The target was a DUF7674 domain-containing protein from Chryseobacterium.

Target sequence: MNHTEAVAEIIKVIPETKEEFQESYKTKSPYMVINVFTRQIKKLIRDNDQKILLKSIRKMNQLYNKGDQALKNAIENIFIYSLDSFTFSSEPAYKKMIFDKMSLSLQNNYLHQVYKSGI

Starting minibinder sequence: SNEEKREEILRLIEELSALVNKKEIDVKKARKIFSRIIELFKSLGFDLEEKDFELLEKFFNVPEKDKRSKLKHVMRRLLQKFLAKSD

Computed backbone of the complex, before any changes:
């Protein structure tokens, strides 16, 4: 699965992203595609929209599992890397819900990043 | 154009990601890519702090066993700085 196919998958979960993806530069790179999706997930967390949030996390799991190396890299370097930043003020149970919904592969990548943080 | 420079930064970050996944870290190539990204940041008017340069210097001074982890960290920090300015 490449980033162009990922755009279609994201729109299935968050239809309002269709308008944002009309801007051609938003679809030219897997990094821009995943940045759009990650910003929407941050918004769903802020707005406490749990139903769409959990569907979005399931979709992120699928993108990571089926994605080519460039798409996997974008998910690791944007979504996983910034996860603590956009869940910092969330209640512990809410953070656990998000983490538990992530696939084992995403959970392992997150834990690896946390334990390997460079100083 | 500024759009072309932003696209080049994203391609360079993807090249760094590919380097991170190789069995051996090509430090010389990584250094060239970082230098180009910094040049593009300056050209786009991004604020570069002294701690950004210190982070790069630390990469070159870590033991070989830690270079992969440090390269990932530096790459991710540059990517986040780029994305924050693009929002």
């Amino acid at each position: 699965m490449n980033h162009t196919e990922a755009v279609a998958e994201i729109i299935k979960v968050i239809p309002e992203t269709k308008e944002e993806f009309q801007e051609s530069y938003k679809t030219k790179s897997p990094y821009m595609v995943i940045n759009v999706f990650t910003r929407q997930i941050k918004k769903l967390i802020r707005d406490n929209d749990q139903k769409i949030l959990l569907k979005s996390i399931r979709k992120m799991n699928q993108l990571y599992n089926k994605g080519d190396q460039a798409l996997k890299n974008a998910i690791e370097n944007i979504f996983i890397y910034s996860l603590d930043s956009f869940t910092f003020s969330s209640e512990p149970a809410y953070k656990k819900m998000i983490f538990d919904k992530m696939s084992l592969s995403l959970q392992n990548n997150y834990l690896h990043q946390v334990y390997k943080s460079g100083i | 154009s500024n759009e072309e420079k932003r696209e080049e930064i994203l391609r360079l970050i993807e090249e760094l990601s590919a380097l991170v996944n190789k069995k051996e870290i090509d430090v010389k190539k990584a250094r060239k890519i970082f230098s180009r990204i910094i040049e593009l940041f300056k050209s786009l008017g991004f604020d570069l702090e002294e701690k950004d340069f210190e982070l790069l210097e630390k990469f070159f001074n870590v033991p070989e066993k830690d270079k992969r982890s440090k390269l990932k960290h530096v790459m991710r920090r540059l990517l986040q700085k780029f994305l924050a300015k693009s929002d």

Every structure and outcome here was computed, so statements about binding describe how good an interface looked in prediction and rest on no experiment.

The first design made the edit Q80M in binder helix 4, and predicted affinity stayed about the same. Glutamine had rested against target Y81, while methionine reached both Y81 and I78. The extra nonpolar contact brought no clear benefit, so the starting sequence remained the baseline.

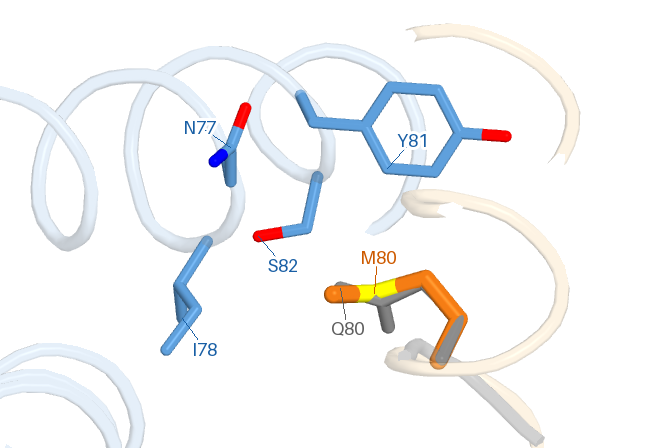
Binder edit Q80M beside target N77, I78, Y81 and S82, with the old side chain in gray, the new one in orange and target residues in blue. Each close-up shows one of several predicted models, with close polar atoms joined by dashes; the text follows the consensus of the predictions, so the two can differ.

E3W, in binder helix 1, left the modelled interaction essentially unchanged. Glutamate had only grazed target Y25 and K28, whereas tryptophan lay against Y25. An aromatic contact so near the end of the helix may have been too peripheral to matter, and the edit was dropped.

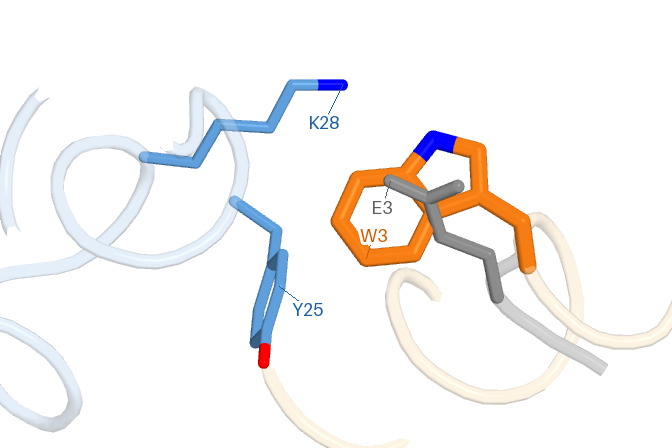
Binder edit E3W with target Y25 and K28.

With H73Q and M75R together in helix 4, predicted affinity decreased. Binder H73 had brushed target Y81, and binder M75 had brushed target N77. The edited binder could not be placed reliably on the target, so no new contacts explained the loss. Neither edit could be blamed alone, and both were discarded.

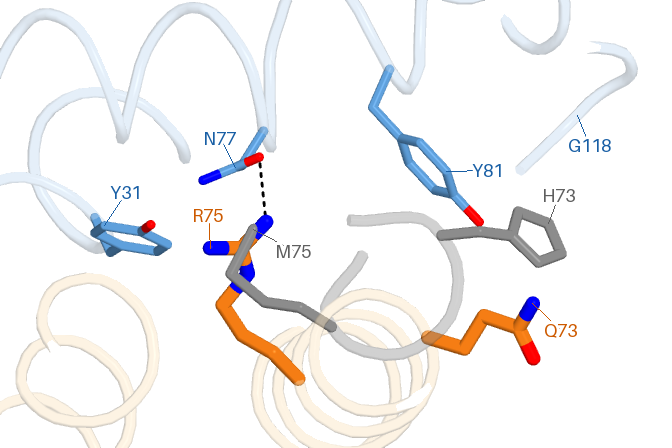
Binder edits H73Q and M75R with target Y31, N77, Y81 and G118.

The modelled interaction got weaker with E14F in helix 1. Glutamate had lain against target Y31, and the phenylalanine design had no trustworthy bound arrangement. A rigid, bulky ring may have fitted poorly where a flexible polar side chain had sat. The baseline kept E14.

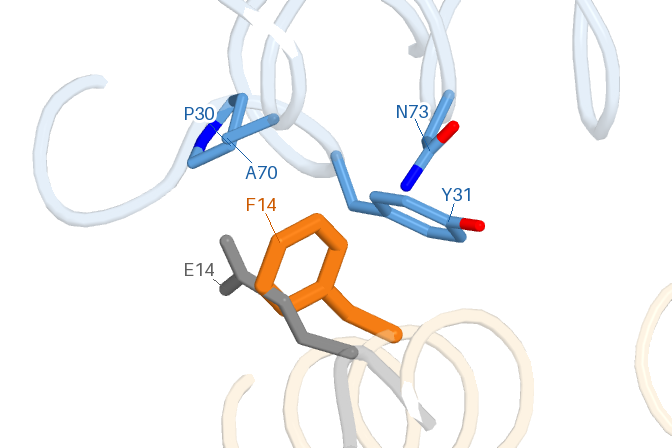
Binder edit E14F with target P30, Y31, A70 and N73.

E7Y, also in helix 1, made no real difference to predicted affinity. A salt bridge to target K28 gave way to packing against target Y25 and K28, plus a hydrogen bond to the Y25 backbone. The exchange appeared to be roughly even, and it was not adopted.

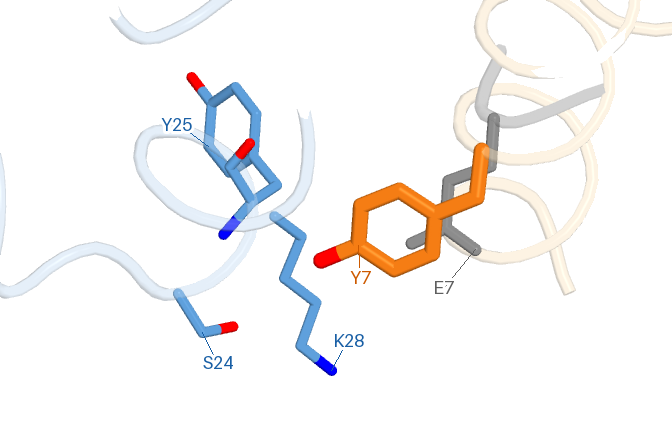
Binder edit E7Y with target S24, Y25 and K28.

The next design combined E7A with D87Q at the binder's C-terminal tip, and the modelled interaction held steady. Alanine lost the salt bridge to target K28 and made no lasting contact. Glutamine still leaned on target R39, but without aspartate's charge pairing. This suggested that neither salt bridge was essential. The baseline stayed as it was.

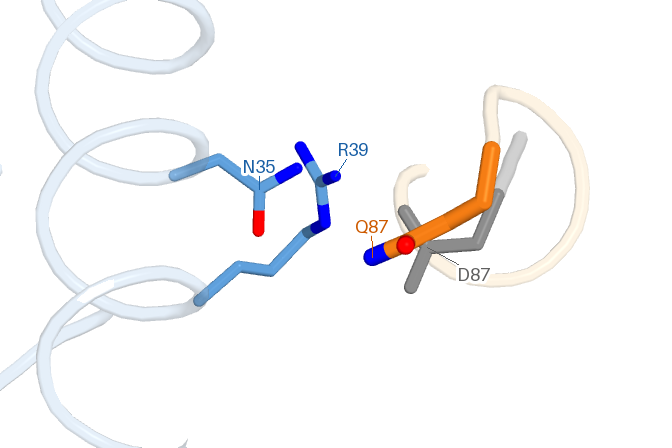
Binder edit D87Q with target N35 and R39.

I13L in helix 1 and Q80H in helix 4 together increased predicted affinity. Leucine sat against target Y31, as isoleucine had. Histidine kept the contact with target Y81, added target I78 and formed a hydrogen bond to the backbone of target N77. Elsewhere, binder E7 and L10 gained packing against target K28 and S29, respectively. A ring able to both pack and hydrogen-bond plausibly suited this site, though the contributions of the two edits were not separated. Both entered the baseline.

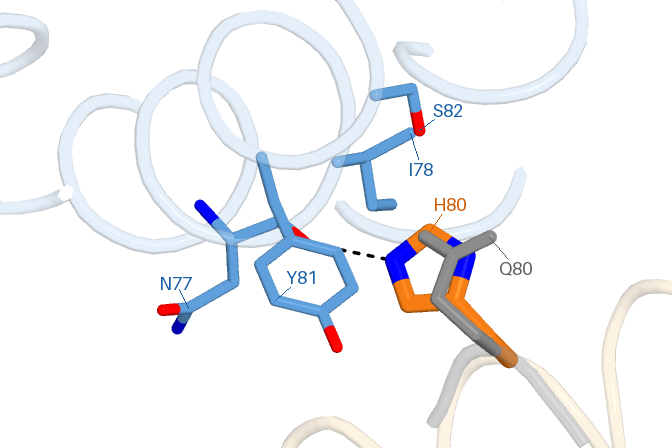
Binder edit Q80H with target N77, I78, Y81 and S82.

L83V in helix 4 weakened the modelled interaction. Leucine had spanned target N35 and I78, but the shorter valine reached only N35. Binder S17 also traded packing against target N73 for a hydrogen bond to it. Losing the hydrophobic contact with I78 was the likely cost, and the binder kept L83.

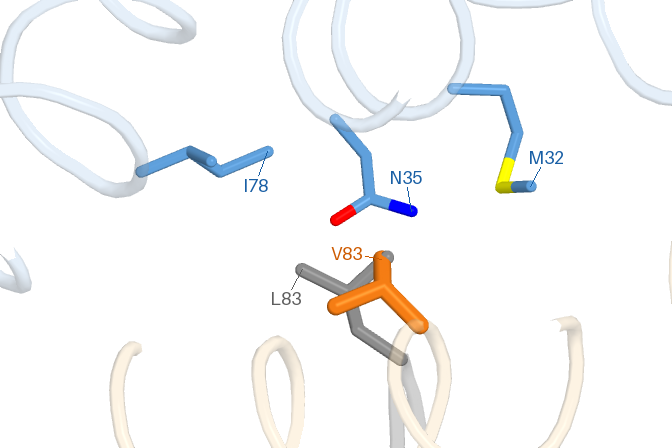
Binder edit L83V with target M32, N35 and I78.

Predicted affinity decreased sharply with H80E. Histidine had bonded to the backbone of target N77 and nestled against I78 and Y81, whereas the glutamate design gave no dependable complex. Since glutamine and methionine had both been tolerated here, the likely problem was a negative charge beside a largely nonpolar patch. H80 stayed in the baseline.

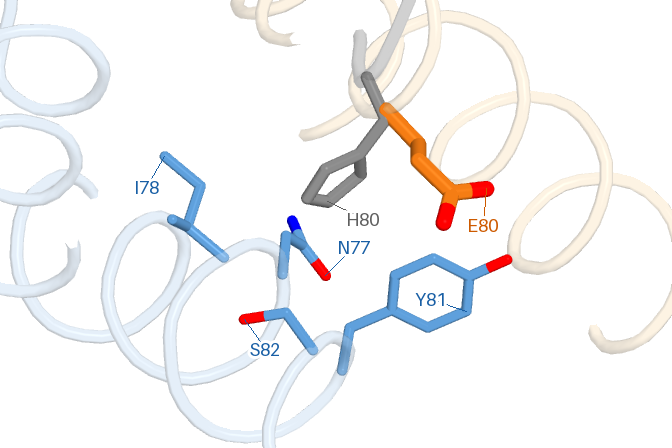
Binder edit H80E with target N77, I78, Y81 and S82.

L79F, at the neighbouring position, made the modelled interaction much weaker and was rejected. Leucine had fitted among target Y31, N77 and I78, and with phenylalanine the binder's placement became uncertain. The space between those residues probably could not take the larger, flatter side chain.

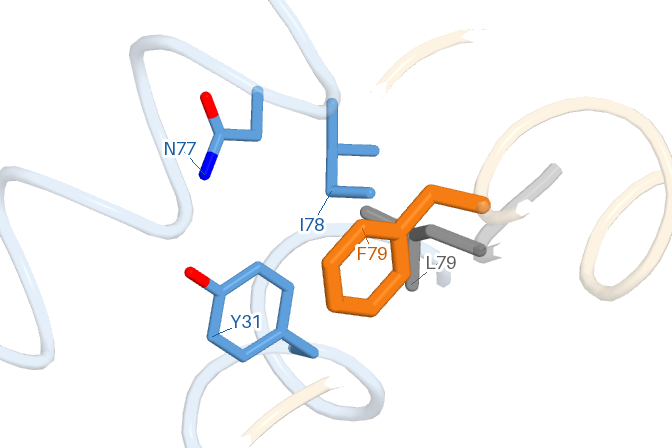
Binder edit L79F with target Y31, N77 and I78.

With E7L in helix 1, predicted affinity increased. Glutamate had packed and paired its charge with target K28, while leucine lay against both K28 and Y25. Binder H80 meanwhile lost its contact with target I78. Leucine may have suited the tyrosine ring and the lysine's hydrocarbon stem. E7Y had reached the same residues without benefit on an earlier baseline, so shape or context probably mattered too. L7 was carried forward.

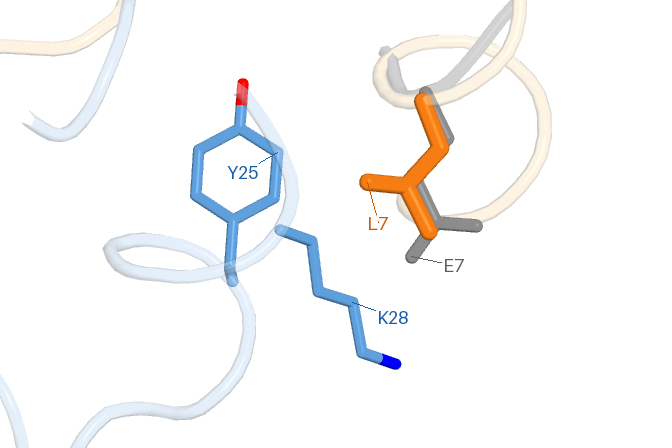
Binder edit E7L with target Y25 and K28.

K32E reversed a charge on binder helix 2 and left predicted affinity about level. Neither lysine nor glutamate made a persistent contact with the target, and the edit was not kept.

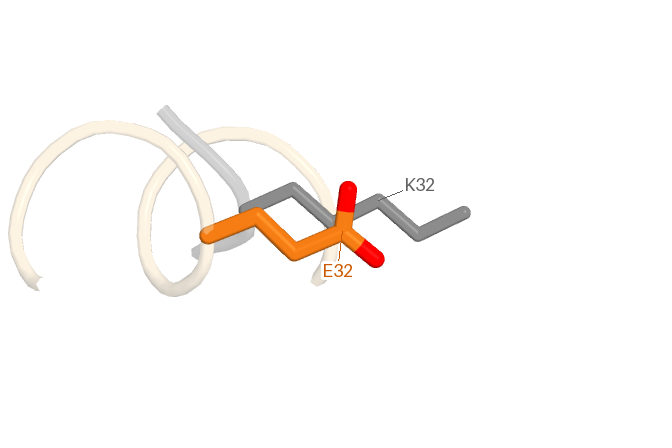
Binder edit K32E, with no target residue near enough to be drawn.

The modelled interaction got stronger with S69E in helix 4. Serine had made no stable contact, but the longer glutamate reached target K116. Opposite charges may have helped, although the contact appeared as packing and not as a salt bridge. This design became the baseline.

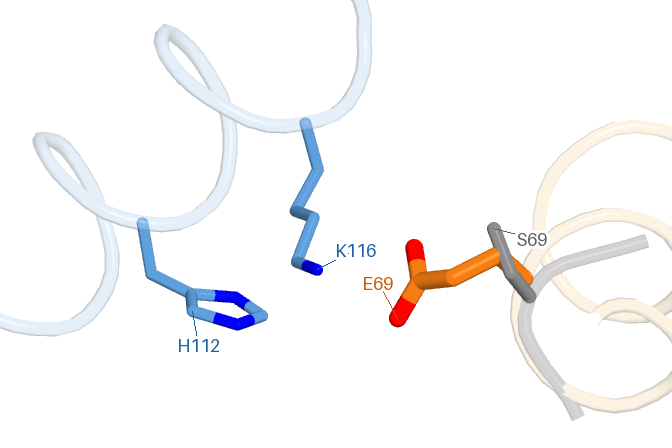
Binder edit S69E with target H112 and K116.

Pairing L10A with L13I in helix 1 brought a large decrease in predicted affinity. Binder L10 had covered target S29 and M32, whereas alanine only skimmed S29. Position 13 contacted target Y31 with either side chain. Binder N21 lost a hydrogen bond to target N73, and new contacts from binder M75 to target N77 and binder F82 to target M32 did not compensate. Lost bulk at position 10 seemed the likelier cause, but neither edit was tested alone. Both were dropped.

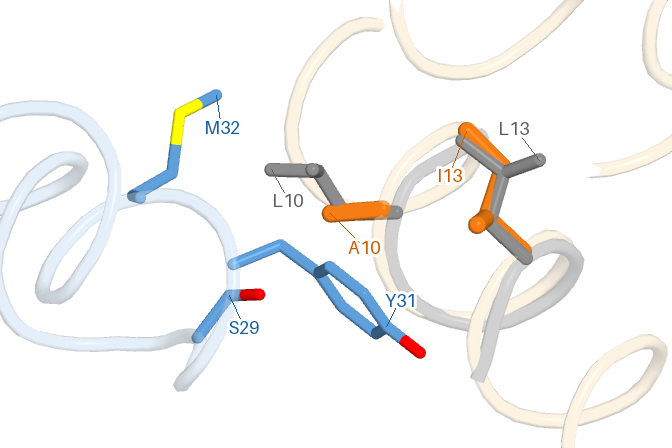
Binder edits L10A and L13I with target S29, Y31 and M32.

M75L in helix 4 strengthened the modelled interaction and joined the baseline. Both side chains made only glancing contact with target Y31 and N77, so the local contacts did not explain the gain. Binder L10 newly reached target Y25, which might have reflected a small shift in how the helices sat.

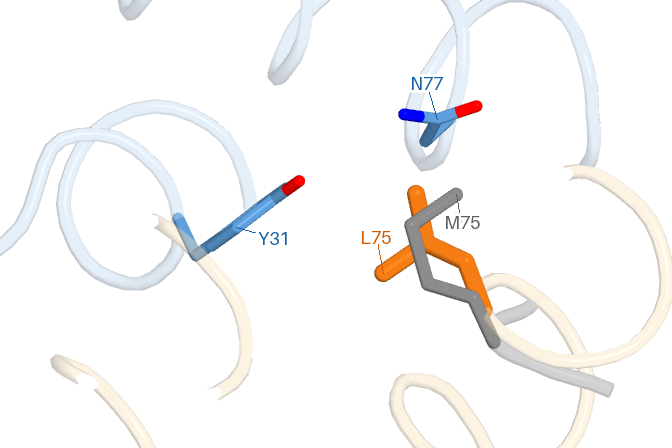
Binder edit M75L with target Y31 and N77.

After R6F in helix 1, predicted affinity was much as before. Arginine had rested on target Y25, while phenylalanine found no steady partner, and binder L10 also lost Y25. New hydrogen bonds, from binder E3 to target S24 and from the backbone of binder S86 to target Y25, may have offset these losses. The baseline retained R6.

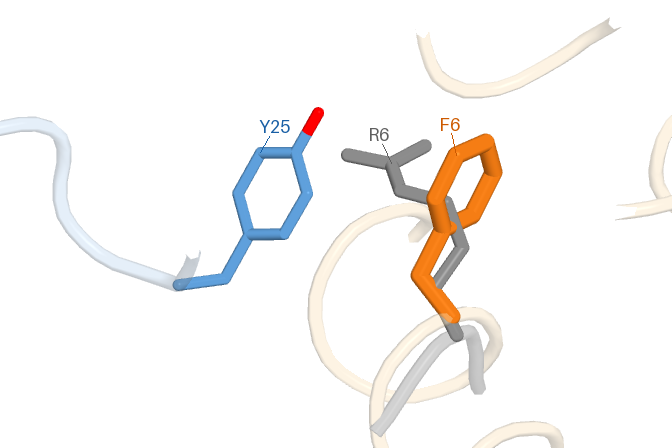
Binder edit R6F with target Y25.

A84D in helix 4 and D87N at the tip together had no clear effect on the modelled interaction. Position 84 did not engage the target in either form. Binder D87 had made a hydrogen bond to target N35 and a salt bridge with target R39, whereas asparagine scarcely reached either. The terminal charge again looked dispensable, and neither edit was adopted.

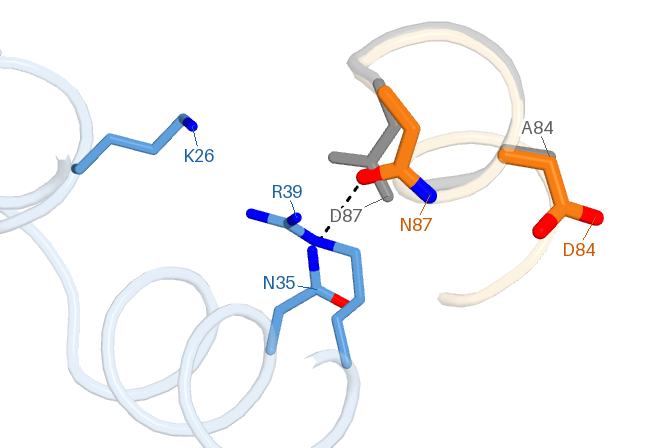
Binder edits A84D and D87N with target K26, N35 and R39.

K32E was tried again on the newer baseline, and predicted affinity did not move appreciably. This helix 2 position still had no sustained contact with the target under either charge, so the binder kept K32.

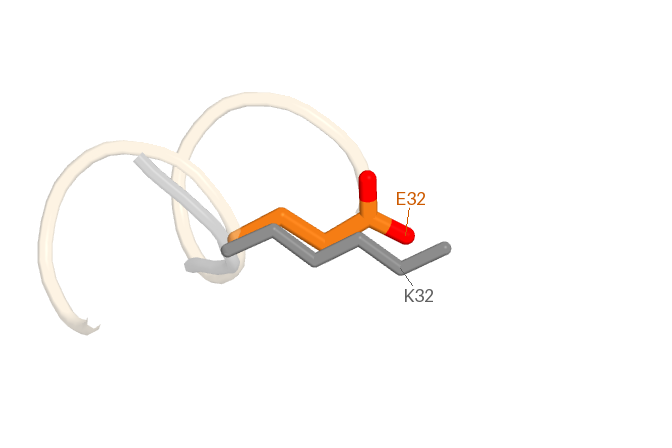
Binder edit K32E, with no target residue within drawing range.

The best design overall was the baseline established by M75L, which carried E7L, I13L, S69E, M75L and Q80H. Its predicted affinity was far higher than that of the starting binder, and its interface was modelled with confidence.

Final sequence: SNEEKRLEILRLLEELSALVNKKEIDVKKARKIFSRIIELFKSLGFDLEEKDFELLEKFFNVPEKDKREKLKHVLRRLLHKFLAKSD

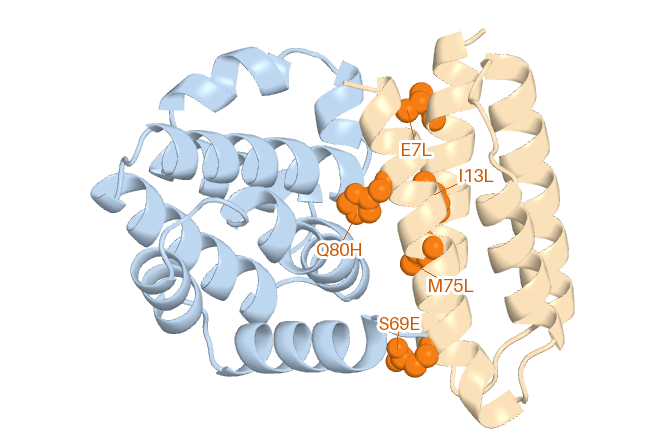
The whole final complex, with the target in pale blue, the binder in pale orange and the side chains that differ from the start as orange spheres.

The predictions favored a binder that presented leucines from helices 1 and 4, bordered by polar contacts. On helix 1, binder L7 covered target Y25 and K28, L10 met target Y25, S29 and M32, and L13 lay on target Y31. On helix 4, binder L79 fitted among target Y31, N77 and I78, while L83 bridged target N35 and I78. Leucine was also preferred to methionine at binder position 75, for reasons that remained unclear.

Among the polar positions, the models favored glutamate at binder position 69, which in the final complex lay against target K116 and hydrogen-bonded to target H112. Binder H80, introduced together with L13, combined packing against target Y81 with a hydrogen bond to the target N77 backbone. Binder E14, S17, N21 and R76 formed hydrogen bonds to target S29, Y31, N73 and N77, respectively, though only E14 was probed by an edit.

The predictions argued against phenylalanine at binder positions 14 and 79, a negative charge at 80 and the shorter valine at 83, as well as the pairs L10A with L13I and H73Q with M75R. They were largely indifferent to the aromatics tried at binder positions 3 and 6, the charge at 32 and the salt bridge from 87. Above all, they favored aliphatic side chains sized to reach target Y25, Y31, M32 and I78 without crowding them.